Mutations in an antibody Fv against a DUF551 protein

The target is a DUF551 domain-containing protein from Alphaproteobacteria.

Target sequence (residues cited without a prefix): MGWNFNMDEAPRGHTEIRQRTVKNGAVAEYEHHVPARIIAAGNDGVVTVSRWLPKEGRWNMYSKDTPPMAWQPWPDHPEKTND

Starting Fv (heavy chain H: and light chain L:, each numbered sequentially): VH: EVQLQQSGAELVRPGALVKLSCKASGFTFTSYIMHWVKQRPEQGLEWIGWIMPYNGIAIYDPRFRGKASITADTSSNTAYLQLSSLTSEDAAVYYCATSTFSSPDLAEYWGQGTTLTVSA VL: DIQMTQSPSSLFASLGGKVTITCKASQDLEDYVAWFQHKPGKGPRLLIHYASKLEPGIPSRFSGSGSGRDYSFSISNLEPEDIATYYCLQYLNHPTFGGGTKLEIK

Predicted starting complex, target first:
Amino acid sequence: MGWNFNMDEAPRGHTEIRQRTVKNGAVAEYEHHVPARIIAAGNDGVVTVSRWLPKEGRWNMYSKDTPPMAWQPWPDHPEKTND
Amino acid sequence: EVQLQQSGAELVRPGALVKLSCKASGFTFTSYIMHWVKQRPEQGLEWIGWIMPYNGIAIYDPRFRGKASITADTSSNTAYLQLSSLTSEDAAVYYCATSTFSSPDLAEYWGQGTTLTVSA
Amino acid sequence: DIQMTQSPSSLFASLGGKVTITCKASQDLEDYVAWFQHKPGKGPRLLIHYASKLEPGIPSRFSGSGSGRDYSFSISNLEPEDIATYYCLQYLNHPTFGGGTKLEIK
């Protein structure tokens, strides 16, 4: 239930190498960013669900110059979901 | 079976405060997210916010910050929507709904709605 | 702050016919679009999620398609019980509904 005020520790997701089949049956590789959700609090006390946007260098719903002040992890569903 | 039982219709005066309720059954209340949604006549659905009953954290659309307060009581499996400083713009049907943590913004199951009338 | 523009606002159609409703988003939604049916006196009913995935128990005459910013919802073989208001919802970030489409038959 506590807030973590160290945004450097917040999960930022990861990058996967994925494959797709192009014309003629050949396989091409590409990068795909898999985001991670967090609960974020801004300096104004507003709480959001956020995720890291690696190409923009910022947290979604927050500007680069005014990142969240604190975060909490997104809870896993206690009854697992296979999605 | 998921069921959401909403409180009855309310008639209130401008400037007053009202608290609407939504009692959940058929699922583990703390494993779901509870939403509130507003519908005015001839207008669409407007998302107000949601709450995680597990930890009490609520998230709001900016248009409803300062107007709405969402709370939950895990001992009674009930979510609440409190509306303050009522005006004619608050007269609407209010819905509660649920979502899962895997798709928190997708309200899947809905209550029948509560009509709020604001009269001078 | 994702905007959803739903068209048309109202439709008249014949029994057995087909209608199509569109939603355009202010940004790429990555297919996080749902479609709801709303009848007076009842809560909205989820029909389709993830742009095109039919919910259990929903007839196959309901369908969804689209990608990016442009999404469509169709009802074929219209029946009298399809009289309702239909809404799109984006659920990529903090949900936003489209303005709704009132369907009347005949």

All structures and outcomes here are computed rather than measured, and real binding may differ.

Round 1. H:Ser31→Ala leaves predicted binding about the same. The serine, in CDR-H1, rests against Pro78 of the target, whereas the alanine lies against neighbouring His77. Either small side chain reaches this loop, so the hydroxyl appears dispensable. The starting design remains the parent, the best design so far, on which the next round builds.

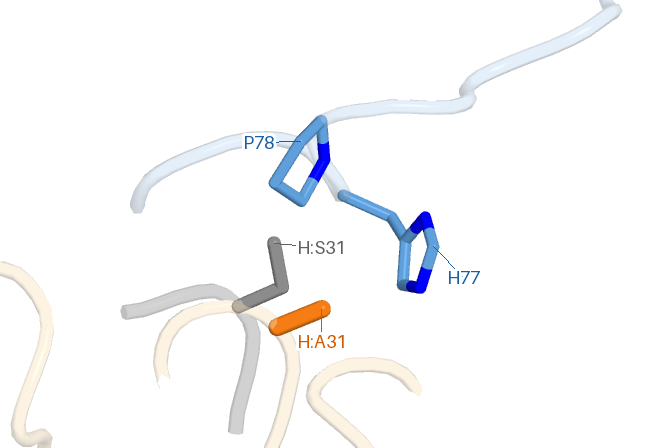
H:Ser31→Ala beside His77 and Pro78, with the old side chain in gray, the new one in orange and target residues in blue. Only one of the repeated predictions is pictured each time, with dashes for its possible hydrogen bonds; the description keeps to bonds found in a majority of the models.

Round 2. With H:Phe101→Tyr in CDR-H3, predicted binding is essentially unchanged. The phenylalanine makes backbone hydrogen bonds to Arg37 and Trp74 and lies against Pro75 and Pro78. The tyrosine keeps the Trp74 bond and the Pro75 contact, loses the links to Arg37 and Pro78, and leans on Trp74. This new packing may offset the losses. The mutation is not kept.

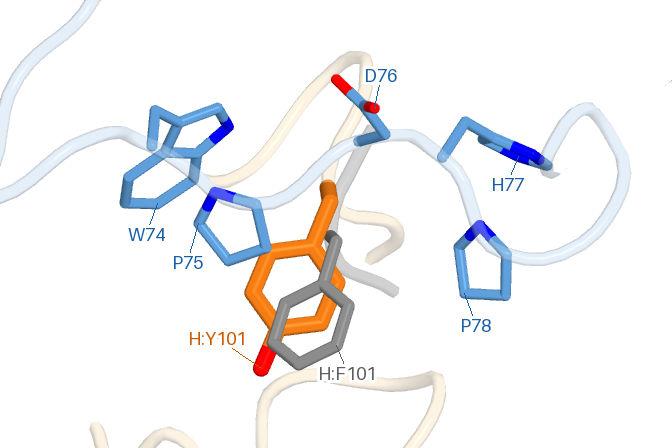
H:Phe101→Tyr with the target stretch from Trp74 to Pro78.

Round 3. H:Tyr54→Ile in CDR-H2 makes predicted binding stronger. The tyrosine has no consistent contact with the target, while the isoleucine sits against Pro75. A compact, branched hydrocarbon plausibly suits the nonpolar proline ring, and the gain comes even though H:Phe101 no longer rests on Pro78. This variant becomes the parent.

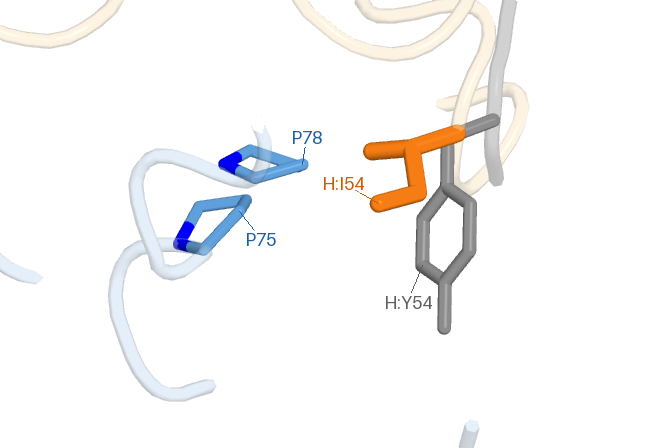
H:Tyr54→Ile with target residues Pro75 and Pro78.

Round 4. H:Thr28→Val/H:Ser102→Gly/H:Ser103→Thr/H:Pro104→Ala gives much weaker predicted binding. In the parent, H:Ser102 makes a backbone hydrogen bond to Arg37 and H:Pro104 fits against Arg37 and Trp74; H:Thr28 and H:Ser103 have no lasting contact. The variant cannot be placed reliably on the target, so its contacts are unknown. Adding a glycine and removing a proline may leave CDR-H3 too flexible. The parent is retained.

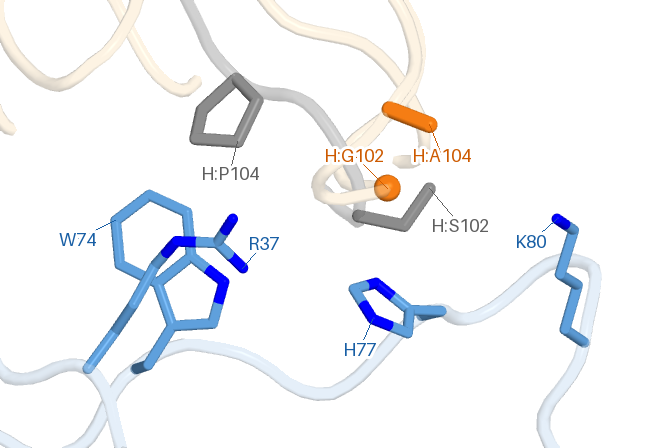
H:Pro104→Ala and H:Ser102→Gly overlaid on the parent's pose, with target residues Arg37, Trp74, His77 and Lys80.

Round 5. For H:Thr28→Leu/H:Ser102→Thr/H:Pro104→Leu/L:Leu92→Arg, predicted binding is far weaker, and no dependable complex emerges. The CDR-H3 residues at H:102 and H:104, which meet Arg37, become bulkier. In CDR-L3, a leucine that only grazes Arg51 gives way to a positive charge that could repel it. Either change might contribute, but neither is tested alone, and the set is discarded.

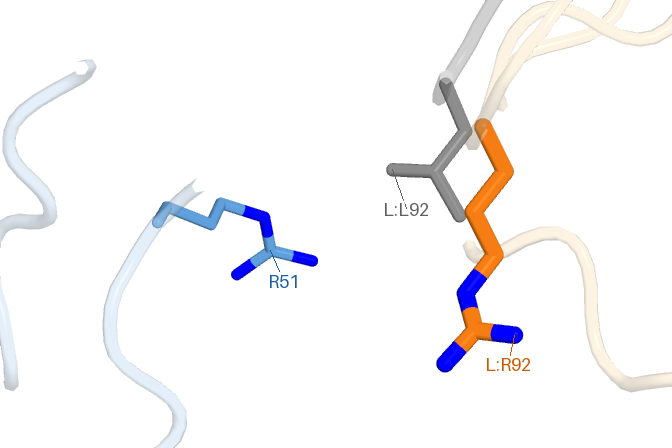
L:Leu92→Arg near target Arg51, superimposed on the parent's pose.

Round 6. H:Ser31→Gly/H:Ile33→Leu/H:Phe101→Leu/H:Ser103→Thr strengthens predicted binding. H:Leu101 preserves the backbone hydrogen bonds to Arg37 and Trp74 and the packing against Trp74, while exchanging Pro75 for His77. The mutated CDR-H1 positions lose their close fit to Pro78 and Trp74: H:Gly31 only brushes His77 and Pro78, and H:Leu33 skims Trp74. Nearby, H:Thr28 gains a contact with Glu79. H:Thr103, like the serine before it, has no stable partner. The two loops may settle more favorably along the target, though no single mutation can be credited. All four pass into the new parent.

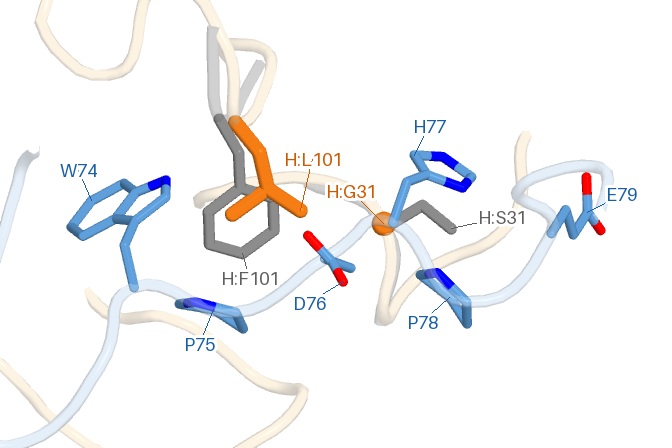
H:Phe101→Leu and H:Ser31→Gly with target residues Trp74 to Glu79.

Round 7. After H:Ile59→Tyr/H:Leu101→Arg/H:Ser102→Pro, predicted binding is weaker, and the Fv sits differently on the target. Position H:59 in CDR-H2 moves from Val47 and Thr48 to Val46 and Met61. The backbone hydrogen bonds from H:101 and H:102 disappear, as does the packing of H:101 against Trp74 and His77. H:Arg101 merely grazes Arg37, and H:Pro102 grazes Pro35 and Arg37. Charge repulsion from Arg37 and proline's constrained backbone, which lacks an amide hydrogen, are both possible causes. The parent stands.

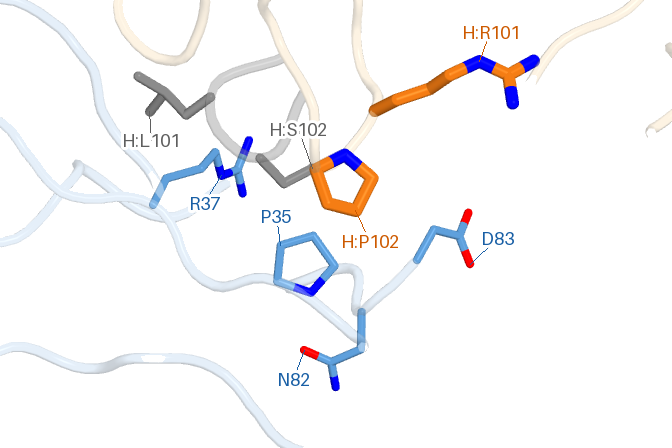
H:Leu101→Arg and H:Ser102→Pro with target residues Pro35, Arg37, Asn82 and Asp83, the parent overlaid on the variant's pose.

Round 8. H:Tyr32→Leu/L:Asp31→Asn/L:Pro95→Ala yields stronger predicted binding. None of the new residues, in CDR-H1, CDR-L1 and CDR-L3 respectively, holds a contact with the target, and of the old ones only H:Tyr32 brushes His77. The gains lie elsewhere: H:Leu101 now reaches Pro75, L:His94 meets Met61, and L:Asn93 recovers the hydrogen bond to Asn60 seen in the starting design. The effect is probably indirect, perhaps through a relaxed CDR-L3, but the mutations are not tested separately. The variant is adopted as the parent.

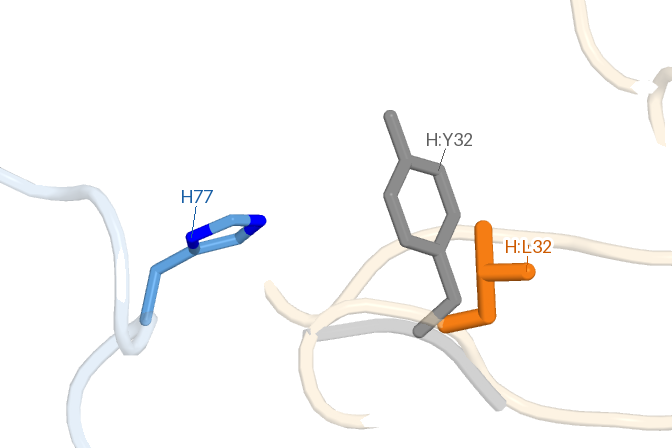
H:Tyr32→Leu with target His77.

Round 9. H:Phe27→Arg/H:Thr28→Tyr/H:Leu33→His/H:Ile57→Lys weakens predicted binding sharply, leaving the complex too uncertain to interpret. In the parent, H:Phe27 lies against His77, H:Thr28 against Glu79 and H:Ile57 against Ile39, with H:Leu33 just reaching Trp74. Three nonpolar side chains become polar or charged, and lysine seems a poor partner for Ile39, although the cause cannot be narrowed to one site. None is carried forward.

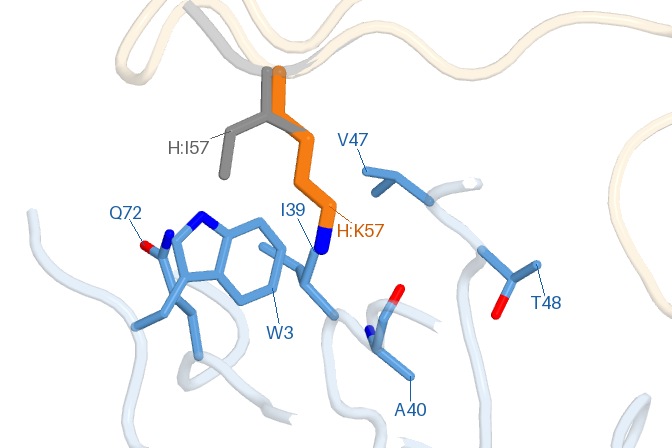
H:Ile57→Lys placed on the parent's pose, among target residues including Ile39, Val47, Thr48 and Gln72.

Round 10. With H:Ala58→Pro in CDR-H2, predicted binding is weaker. Both residues make only marginal contact with Val47, so the contacts do not explain the result. Proline may strain the backbone between H:Ile57 and H:Ile59, which both rest on the target's strands. The alanine stays.

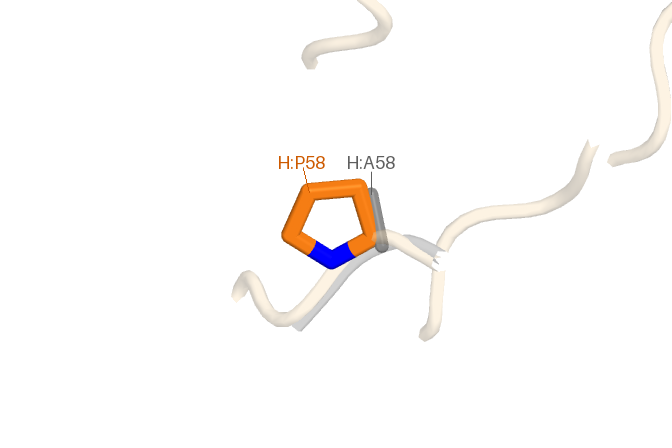
H:Ala58→Pro, with no target residue near enough to be drawn.

Round 11. The single CDR-H1 mutation H:Leu33→Arg makes predicted binding much weaker. The leucine touches Trp74 only lightly, yet with arginine the Fv has no well-defined position on the target. Since isoleucine and leucine are both accommodated here, the site probably lacks the room or the polar partners for a long, charged side chain. The parent keeps its leucine.

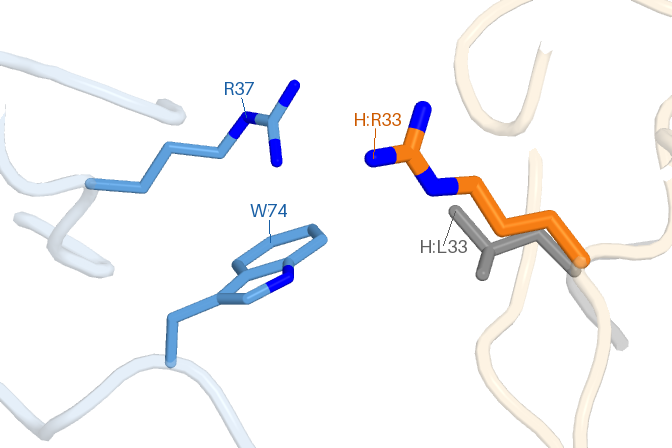
H:Leu33→Arg overlaid on the parent's pose, with target residues Arg37 and Trp74.

Round 12. H:Thr28→Ser/H:Ile57→Gly/H:Ile59→Arg/H:Leu101→Ile results in far weaker predicted binding, and the new contacts cannot be assigned. The parent's two CDR-H2 isoleucines cover Ile39, Val47 and Thr48. Removing one side chain and charging the other would be expected to leave this largely nonpolar patch poorly matched. The changes at H:28, facing Glu79, and H:101, facing Trp74, Pro75 and His77, are milder but may also contribute. The variant is dropped.

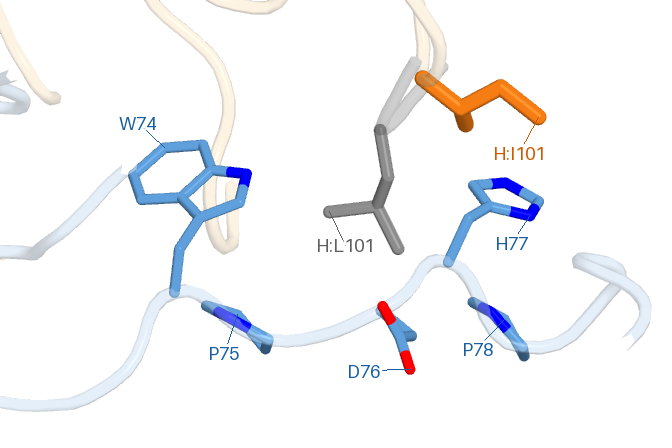
H:Leu101→Ile with target residues Trp74 to Pro78.

Round 13. For H:Ile54→His/L:Glu30→Trp/L:His94→Thr, predicted binding is much weaker, with no trustworthy arrangement of the complex. In the parent, L:His94 lies against Thr48 and Met61 and hydrogen-bonds to the Val49 backbone, a reach that threonine may be too short to match. The set also puts a polar ring in place of the isoleucine on Pro75, and a bulky one where L:Glu30 skims Arg51. Their separate effects are unknown, and the parent is unchanged.

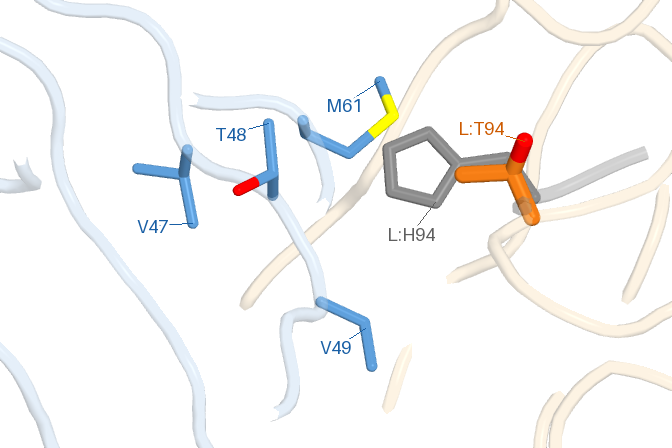
L:His94→Thr with target residues Val47, Thr48, Val49 and Met61.

Round 14. H:Gly31→Ala/H:Pro104→Val/L:Asn93→Ile greatly weakens predicted binding, and the variant's placement is unresolved. L:Asn93 hydrogen-bonds to Arg51 and Asn60 and touches Met61; an isoleucine side chain cannot form such bonds. The H:Pro104 ring that fits against Arg37 and Trp74 is also removed. Because alanine at H:31 is neutral in round 1, albeit in another background, the other two mutations are the likelier causes. The set is rejected.

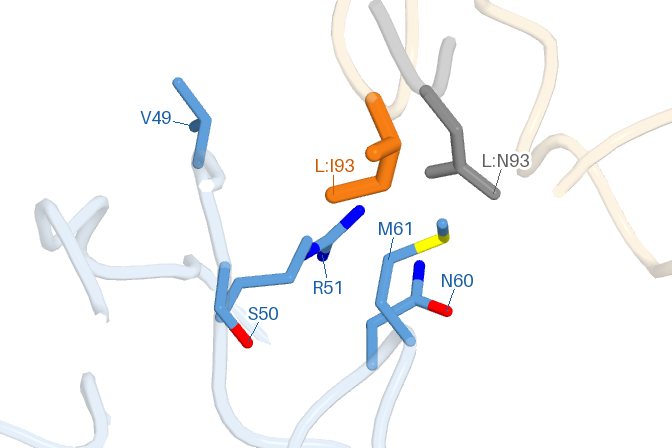
L:Asn93→Ile with target residues Val49, Ser50, Arg51, Asn60 and Met61.

Round 15. H:Leu101→Phe, a return to the starting residue, makes no appreciable difference to predicted binding. The backbone hydrogen bonds to Arg37 and Trp74 persist, as do the contacts with Pro75 and His77, while packing shifts from Trp74 to Asp76 and Pro78. The site seems to accept either hydrophobic shape, which suggests that leucine alone does not account for the gain in round 6. The parent retains H:Leu101.

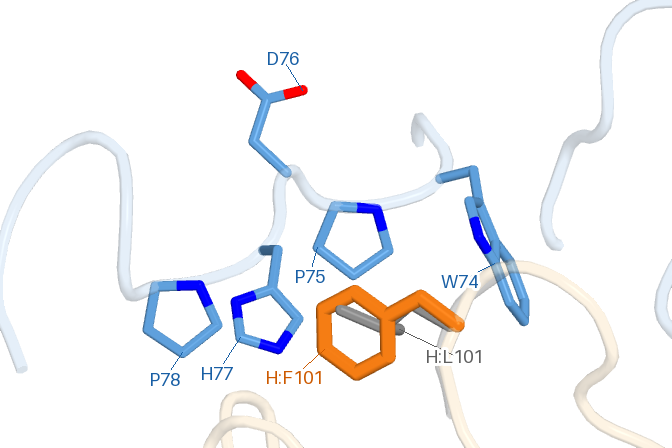
H:Leu101→Phe beside the target segment from Trp74 to Pro78.

Round 16. With H:Thr28→Val/H:Asn55→Trp/H:Leu101→Asn/L:Glu30→Gln, predicted binding is far weaker, and no clear binding geometry is found. Asparagine may be too polar to replace leucine against Trp74, Pro75 and His77, and tryptophan could crowd the spot where H:Asn55 just reaches Ile39 and Pro75. The other mutations keep roughly the same size but remove a hydroxyl near Glu79 and a negative charge near Arg51. Their roles cannot be separated, and none is kept.

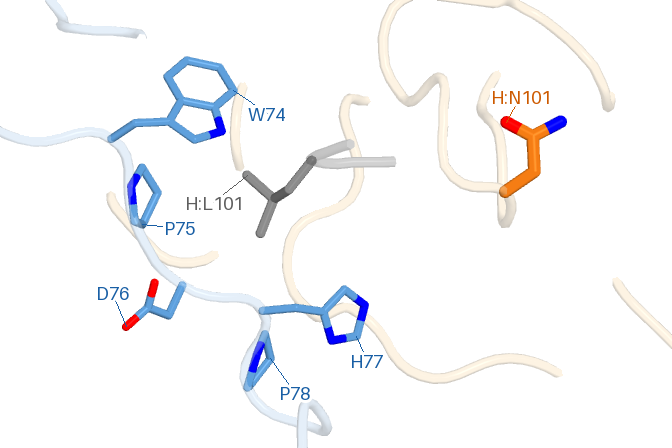
H:Leu101→Asn superimposed on the parent's pose, with target residues Trp74 to Pro78.

Round 17. H:Phe27→Leu/H:Asn55→Asp/H:Leu101→Tyr leaves predicted binding much weaker and the new contacts undetermined. Tyrosine at H:101, facing Trp74 and Pro75, is tolerated in round 2, so suspicion falls more on the loss of the aromatic ring against His77 or the new charge near Ile39 and Pro75. The background has since changed, however, and the tyrosine cannot be excluded. The parent is retained.

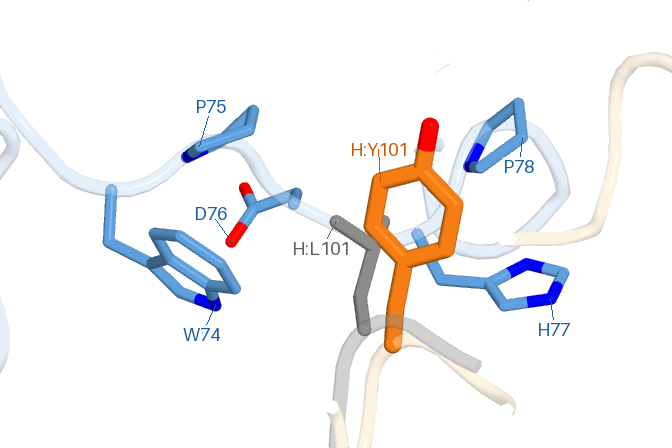
H:Leu101→Tyr alongside target residues Trp74 to Pro78.

The best design overall comes from round 8. It carries H:Ser31→Gly/H:Tyr32→Leu/H:Ile33→Leu/H:Tyr54→Ile/H:Phe101→Leu/H:Ser103→Thr and L:Asp31→Asn/L:Pro95→Ala. Its predicted binding is much stronger than that of the starting Fv, and its interface is modelled with moderate confidence.

Final Fv: VH: EVQLQQSGAELVRPGALVKLSCKASGFTFTGLLMHWVKQRPEQGLEWIGWIMPINGIAIYDPRFRGKASITADTSSNTAYLQLSSLTSEDAAVYYCATSTLSTPDLAEYWGQGTTLTVSA VL: DIQMTQSPSSLFASLGGKVTITCKASQDLENYVAWFQHKPGKGPRLLIHYASKLEPGIPSRFSGSGSGRDYSFSISNLEPEDIATYYCLQYLNHATFGGGTKLEIK

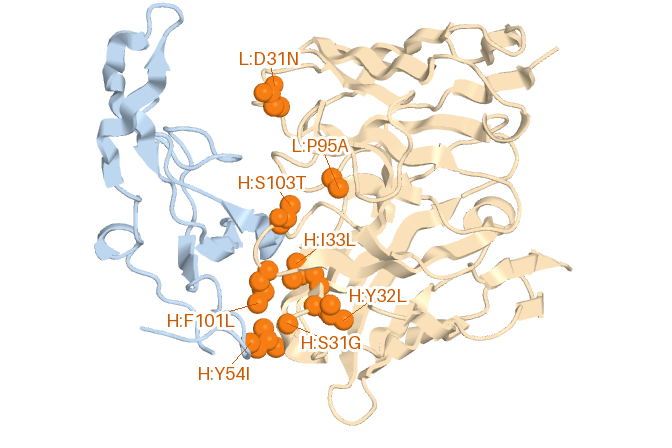
The whole final complex, with the target in pale blue, the Fv in pale orange and side chains that differ from the start as orange spheres.

Against this target, the predictions favor nonpolar cover for Trp74, Pro75 and the strand surface around Ile39, Val47 and Val49. CDR-H2 supplies much of it: H:Trp50 on Val49 and Trp74, H:Met52 on Ile39, Trp74 and Pro75, H:Ile54 on Pro75, H:Ile57 on Ile39, and H:Ile59 on Val47 and Thr48. Of these, only H:Ile54 has its benefit shown by a single mutation. Framework H:Arg65 adds a contact with Val46, while aromatic H:Phe27 and small H:Thr28 meet His77 and Glu79.

In CDR-H3, the favored design makes backbone hydrogen bonds from H:101 to Arg37 and Trp74 and from H:Ser102 to Arg37, and keeps the H:Pro104 ring against both residues. Leucine or phenylalanine serves at H:101, as does tyrosine in the starting background. CDR-L3 provides polar side chains, with L:Asn93 bonding to Arg51 and Asn60 and L:His94 to the Val49 backbone. Positions just outside the interface are worth varying, since they may help these loops settle.

The predictions argue most directly against arginine at H:33 and proline at H:58. With less certainty, because the evidence comes from combined mutations, they also disfavor putting charged or polar side chains at the nonpolar contacts, replacing H:Ser102 or H:Pro104, and removing the hydrogen-bonding side chains of CDR-L3.